# Side-chain replacements in a nanobody directed at a ketosteroid isomerase-like protein

The binder covers a surface of a ketosteroid isomerase-like protein from Rhizomicrobium where strands bearing aromatic and aliphatic side chains meet a polar stretch of helix and loop. All structures and outcomes described here are computational predictions, and real binding may differ.

Target sequence: MRPAQIFAALATLAAATMGAYAAPKDELIATDKAFSEMSAEKGMHAAFLAYMTDDARLFQGPTPPLSGKAAIAAAFAEEEKSPHYKAQKLTWTPLEAEASSDGTLGWTRGTWVYTVPGEKDAPIKVTGYYVTEWRRQTDGSYKFCLDIGGADKH

Starting nanobody sequence: QVQLVESGGGSVQAGGSLRLSCAASGNTSGTLYMGWFRQAPGKEREGVAALMKKFGVPYYADSVKGRFTVSLDNAKNTVYLQMNSLKPEDTALYYCAATYDYVDDLDVLRRKVDYWGQGTQVTVSA

Residues are numbered sequentially along each chain, not by an antibody convention. The nanobody approaches through its three complementarity-determining loops: CDR1 lies against the target's Glu78, CDR2 against its Trp112 and Tyr114, and CDR3 reaches from its Ser82 and His84 across to its Glu119 and Ile124. Each variant carries one replacement in the binder and is compared with the incumbent, the best design so far, which is initially the starting sequence.

1. The Phe55Trp variant, altered in CDR2, has about the same predicted affinity as the incumbent. Phenylalanine rests against the target's Trp112 and Tyr114, whereas the larger indole keeps only Trp112. Although the binder's Lys112 also comes to touch the target's Glu119, there is no net benefit, and Phe55 stays.

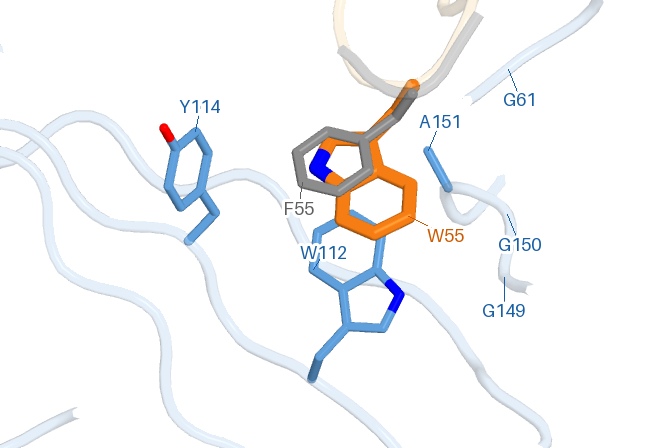
Phe55Trp near the target's Trp112 and Tyr114, with the old side chain in gray, the new one in orange and target residues in blue. In every panel, a dashed line is a polar contact in that particular model; only those that persist from model to model count as bonds in the text.

2. Incorporating Asp104Asn in CDR3 is expected to leave affinity essentially unaltered. Acid and amide both lie against the target's Ile124, and the binder's Lys112 again meets the target's Glu119. A contact with a hydrocarbon side chain presumably has little use for the charge. Asp104 is retained.

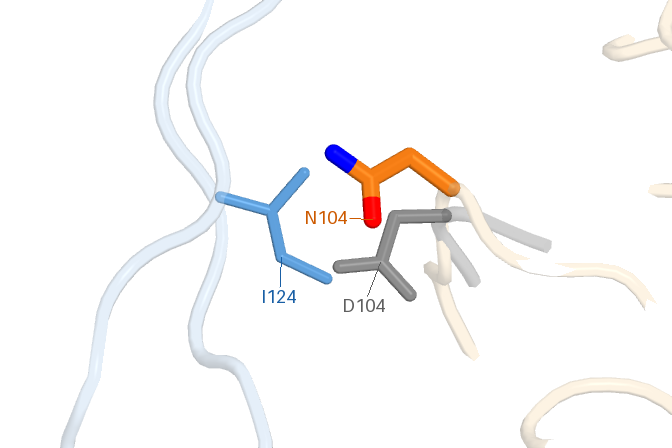
Asp104Asn beside the target's Ile124.

3. For Phe55Arg in CDR2, the computed result is a loss of binding relative to the incumbent. The phenyl ring sits on the target's Trp112 and Tyr114, but with arginine the model finds no reliable binding arrangement, so new contacts cannot be described. Since tryptophan is tolerated, this patch probably suits an aromatic ring better than a flexible cation. Phe55 remains.

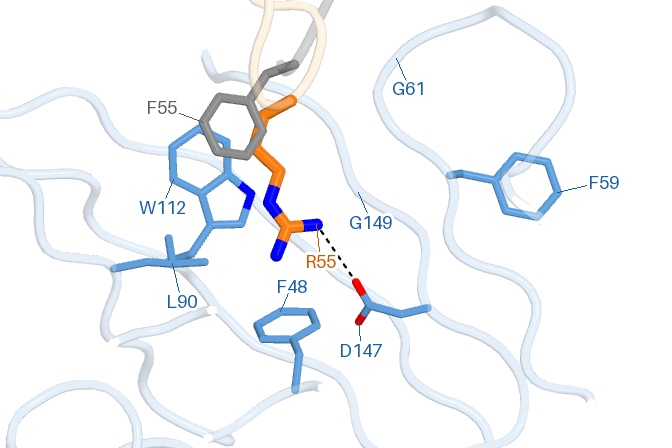
Phe55Arg among the target's Phe48, Phe59, Leu90 and Trp112.

4. Within CDR3, the Tyr100Glu change increases predicted affinity. Tyrosine lies against the target's Ser82 and Pro83, with a hydrogen bond from its backbone to Ser82. With glutamate the binder shifts, and that backbone bonds to the target's His84 instead. The binder's Asp101 loses its hydrogen bond and packing with His84, while its Met52 reaches the target's Val126 and its Lys112 reaches Glu119. The gain plausibly comes from this reseating once the bulky ring is gone. The variant becomes the incumbent.

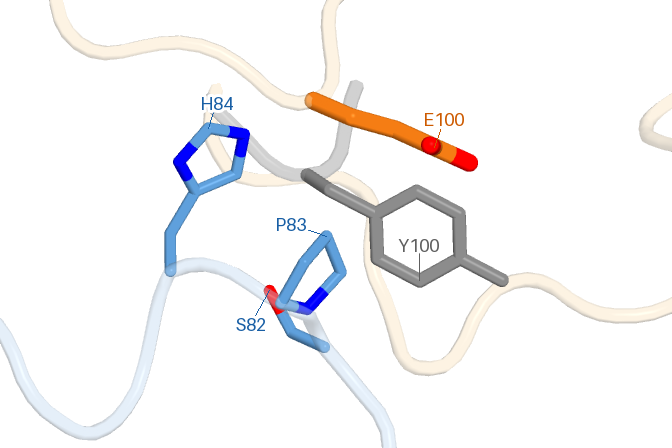
Tyr100Glu alongside the target's Ser82, Pro83 and His84.

5. The Tyr102Asp variant, also in CDR3, is predicted to bind more weakly than the incumbent. In the shifted complex, tyrosine packs against the target's His84, Val116 and Pro117 and forms hydrogen bonds to Gln88 and the His84 backbone. Aspartate keeps only Val116, and a restored bond from the binder's Asp101 to His84 does not compensate. A short, charged side chain seems a poor substitute for the ring, so Tyr102 stays.

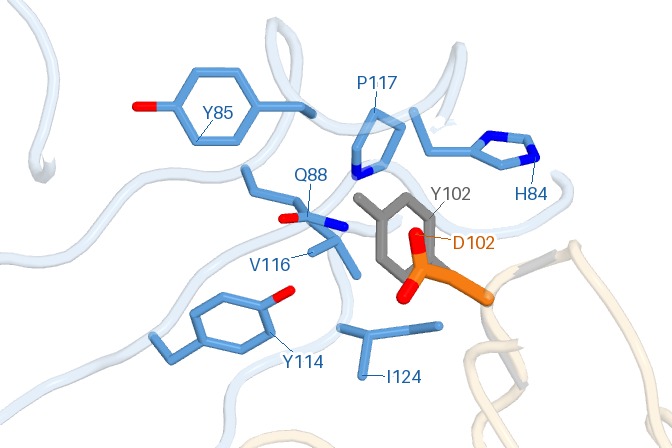
Tyr102Asp amid the target's His84, Gln88, Val116 and Pro117.

6. Introducing Glu100Asn in CDR3 should, by prediction, make little difference to affinity. Both residues bond to the target's His84 through their own backbone, which does not require a particular side chain. This suggests that the earlier gain does not depend on negative charge. Glu100 is kept.

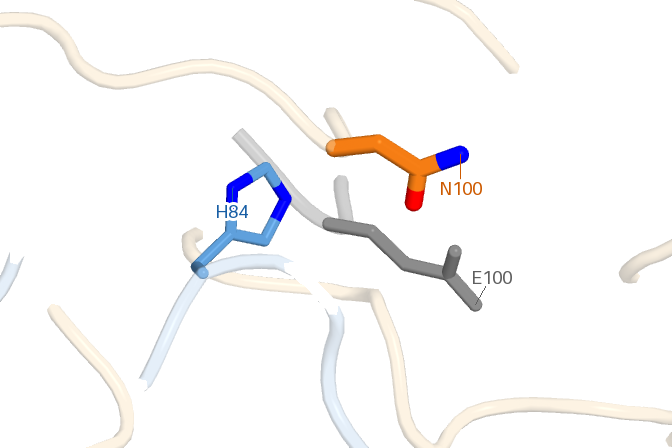
Glu100Asn next to the target's His84.

7. For Asp101Glu in CDR3, modelled binding is about level with that of the incumbent. Aspartate now only grazes the target's His84, and the longer glutamate finds no lasting partner. The position appears to contribute little since the shift, and Asp101 stays.

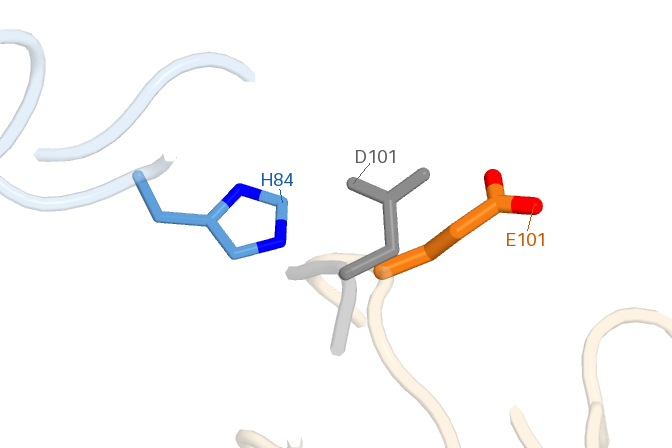
Asp101Glu near the target's His84.

8. Within CDR1, the Gly30Lys change does not appreciably alter predicted affinity. Neither glycine nor lysine holds a stable contact with the target. The acidic Glu78 of the target is nearby, but proximity alone does not produce a salt bridge. The replacement is not adopted.

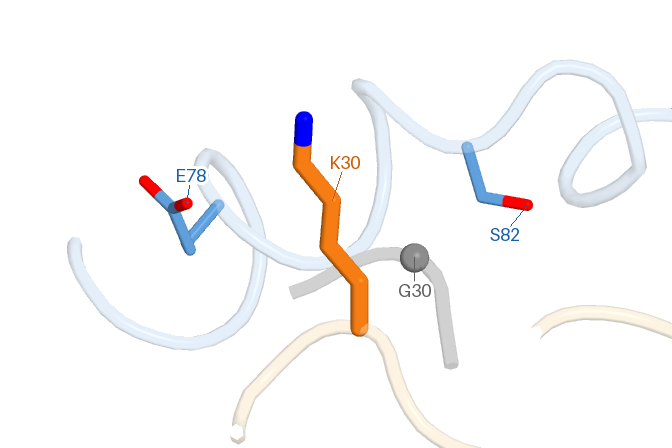
Gly30Lys with the target's Glu78 and Ser82.

9. The Leu32Ile variant, altered in CDR1, has lower predicted affinity than the incumbent. Both isomers touch the target's His84, but with isoleucine the binder's Tyr102 loses its hydrogen bond to the His84 backbone, while its Val57 gains contact with the target's Val126 and Ala151. Branching closer to the backbone may disturb how the loops settle around His84, although the contacts do not establish the cause. Leu32 remains.

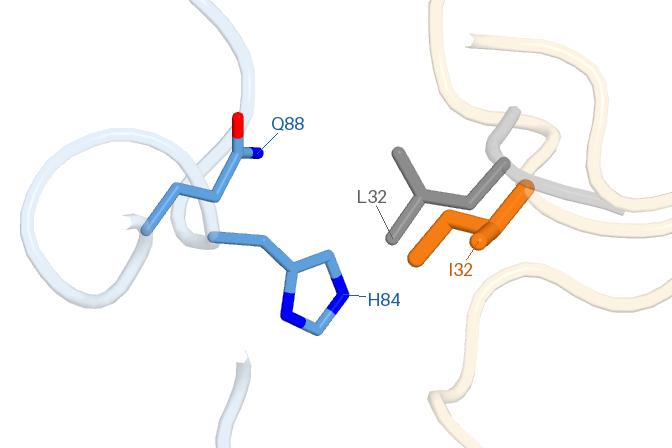
Leu32Ile beside the target's His84 and Gln88.

10. Incorporating Ser29Glu in CDR1 is expected to leave affinity much as it is. Serine has no persistent target contact in the incumbent, and glutamate merely brushes the target's Ser82. The added charge probably stays in solvent, and Ser29 is kept.

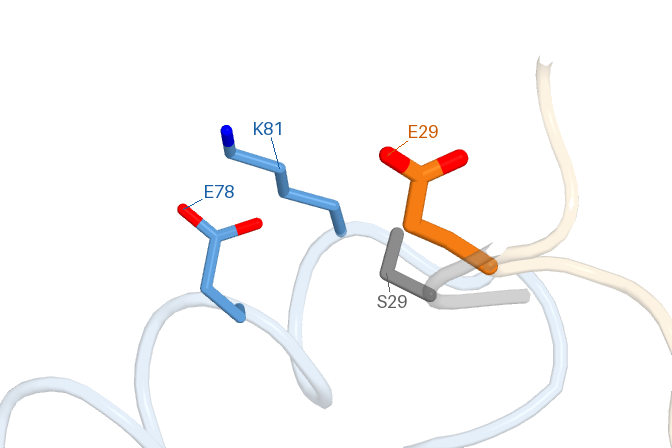
Ser29Glu near the target's Glu78 and Lys81.

11. For Ser29Ala, the computed result is approximate parity with the incumbent's binding. Where serine holds no contact, alanine lightly touches the target's Glu78, Lys81 and Ser82. With hydroxyl, carboxylate and methyl groups performing alike, this CDR1 position appears peripheral. The incumbent is unchanged.

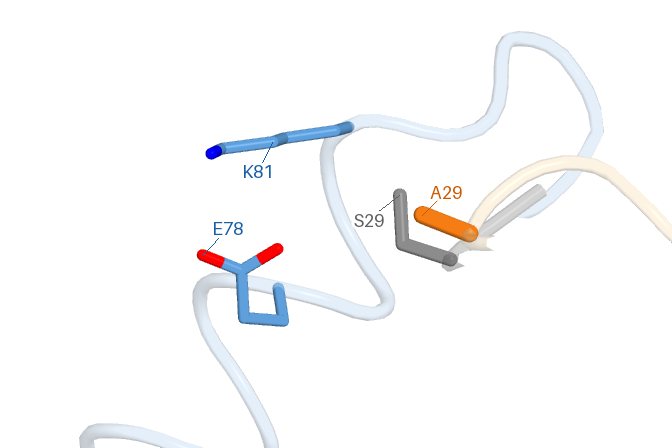
Ser29Ala near the target's Glu78 and Lys81.

12. Within CDR3, the Lys112Gly change decreases predicted affinity. Lysine lies against the target's Glu119, and glycine gives up that contact. The binder's Tyr102 also loses the target's Pro117 and its bond to the His84 backbone, and Asp104 leaves the target's Ile124. New contacts from the binder's Ser29 to the target's Lys81 and Ser82, and from Phe55 to the target's Leu90, do not make up the deficit. Glycine's flexibility may loosen the whole loop. Lys112 stays.

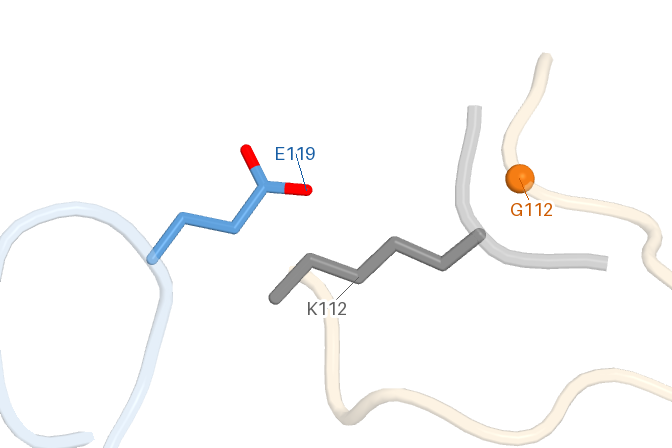
Lys112Gly opposite the target's Glu119.

13. The Gly30Leu variant, altered in CDR1, is predicted to bind more tightly than the incumbent. Glycine offers no side chain, whereas leucine settles against the target's Ser82. The likely benefit is added contact area at the rim of the interface, which lysine does not supply here. This variant becomes the incumbent.

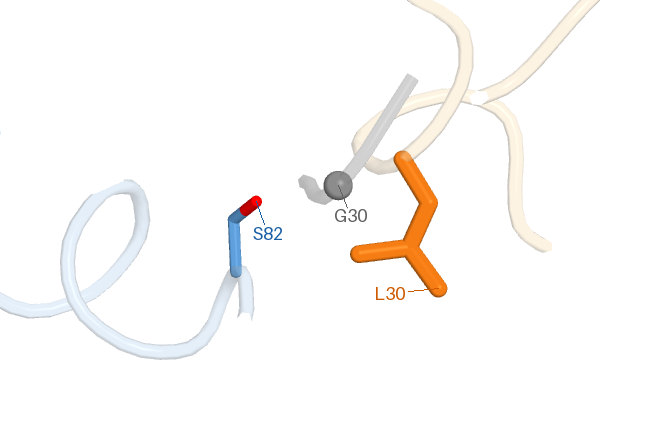
Gly30Leu beside the target's Ser82.

14. Introducing Arg111Asn in CDR3 is expected to reduce affinity. Arginine forms a salt bridge with the target's Glu119, while asparagine, shorter and neutral, makes no stable contact. Loss of the ion pair is the simplest explanation, and Arg111 is retained.

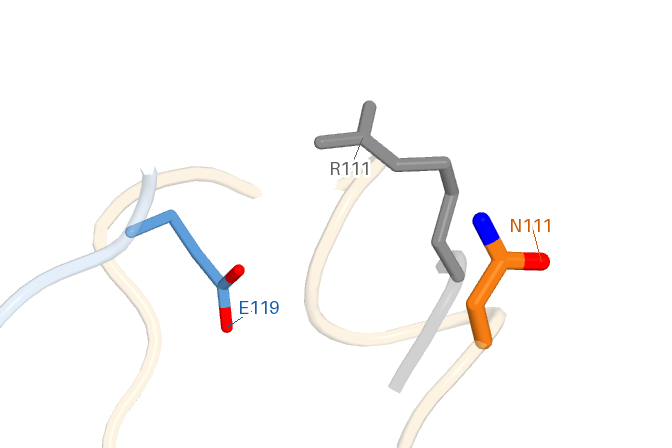
Arg111Asn opposite the target's Glu119.

15. For Val57Asn in CDR2, modelled binding falls below that of the incumbent. Valine rests against the target's His154, whereas asparagine only skims the target's Val126 and Ala151. Those nonpolar side chains offer an amide no hydrogen bonds, which may account for the loss. Val57 stays.

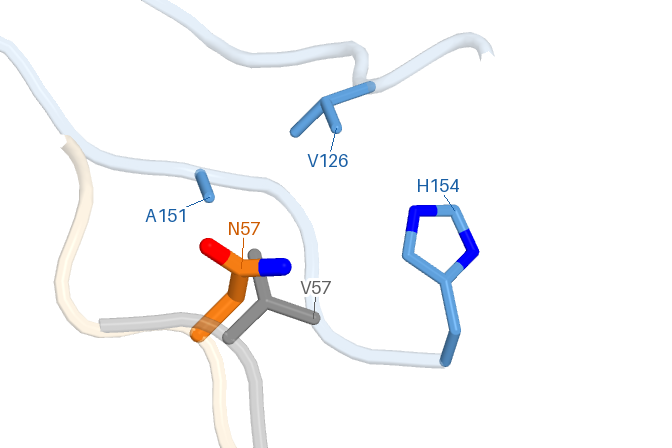
Val57Asn among the target's Val126, Ala151 and His154.

16. Within CDR1, the Leu30Gln change leaves predicted affinity about the same. Glutamine preserves leucine's contact with the target's Ser82, adds Lys81, and forms hydrogen bonds to the backbone of Glu78 and Ser82; the binder's Ser29 also touches the target's Glu78. The new bonds may only repay the cost of taking the amide out of water. Either side chain appears to serve, and Leu30 is kept.

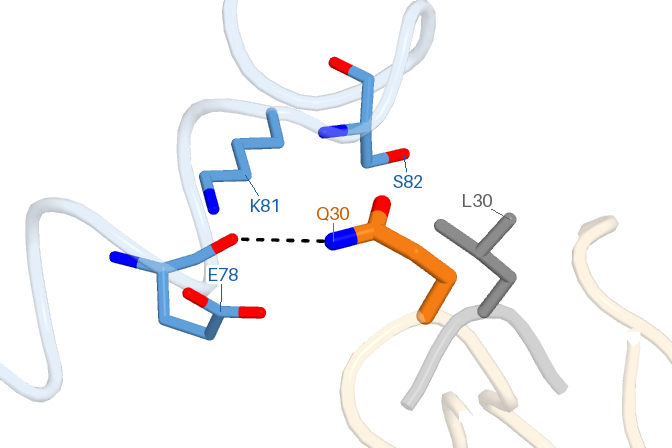
Leu30Gln alongside the target's Glu78, Lys81 and Ser82.

17. The Arg111Tyr variant, altered in CDR3, has far lower predicted affinity than the incumbent. Tyrosine forfeits the salt bridge to the target's Glu119 and finds no other partner, and the binder's Val108 loses its contact with Glu119 too. That second loss may explain why the penalty is larger than with asparagine. Arg111 remains.

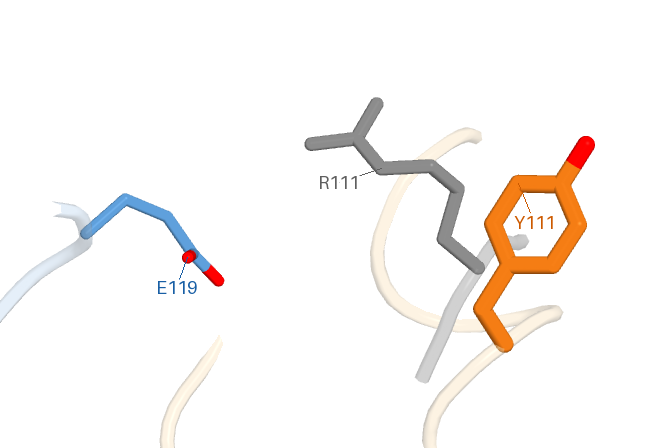
Arg111Tyr opposite the target's Glu119.

18. Incorporating Tyr102Phe in CDR3 is expected to raise affinity. Removing the hydroxyl ends the hydrogen bond to the target's His84 backbone, but the ring still packs against His84, Gln88, Val116 and Pro117. Together with the aspartate result, this suggests that the ring is what matters, and that the hydroxyl may cost more to bury than its bond returns. The variant becomes the incumbent.

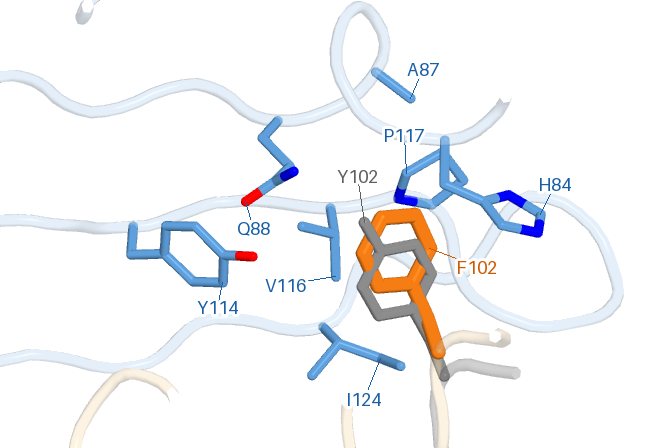
Tyr102Phe amid the target's His84, Gln88, Val116 and Pro117.

The best design overall is Gly30Leu/Tyr100Glu/Tyr102Phe, which has a confidently modelled interface and is predicted to bind far better than the starting nanobody.

Final sequence: QVQLVESGGGSVQAGGSLRLSCAASGNTSLTLYMGWFRQAPGKEREGVAALMKKFGVPYYADSVKGRFTVSLDNAKNTVYLQMNSLKPEDTALYYCAATEDFVDDLDVLRRKVDYWGQGTQVTVSA

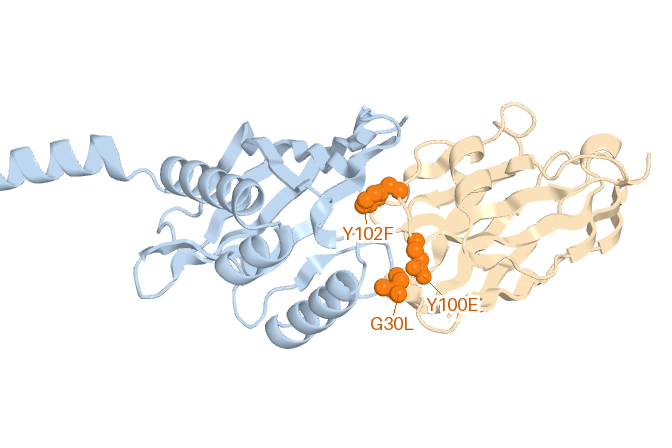
The final complex, with the target in pale blue, the binder in pale orange and the side chains of Gly30Leu/Tyr100Glu/Tyr102Phe as orange spheres.

The predictions favor a binder with aromatic rings at two sites: position 102, preferably phenylalanine, against the target's His84, Gln88, Val116 and Pro117, and position 55, phenylalanine or tryptophan, against the target's Trp112. They also favor arginine at 111, paired with the target's Glu119. Leucine or glutamine at binder position 30 covers the target's Ser82, and glutamate or asparagine at 100 lets the backbone bond to the target's His84. The binder's Met52 on the target's Tyr114 and Val126, and its Lys54 paired with the target's Glu79, also belong to the final interface, but are not tested by replacement.

Binder positions 29, 101 and 104 tolerate the changes tried without benefiting from them. The predictions argue against arginine at 55, aspartate at 102, neutral substitutes for Arg111, glycine at 112, asparagine at 57 and isoleucine at 32. Overall, they favor well-seated rings and a preserved salt bridge over the mere addition of hydrogen bonds.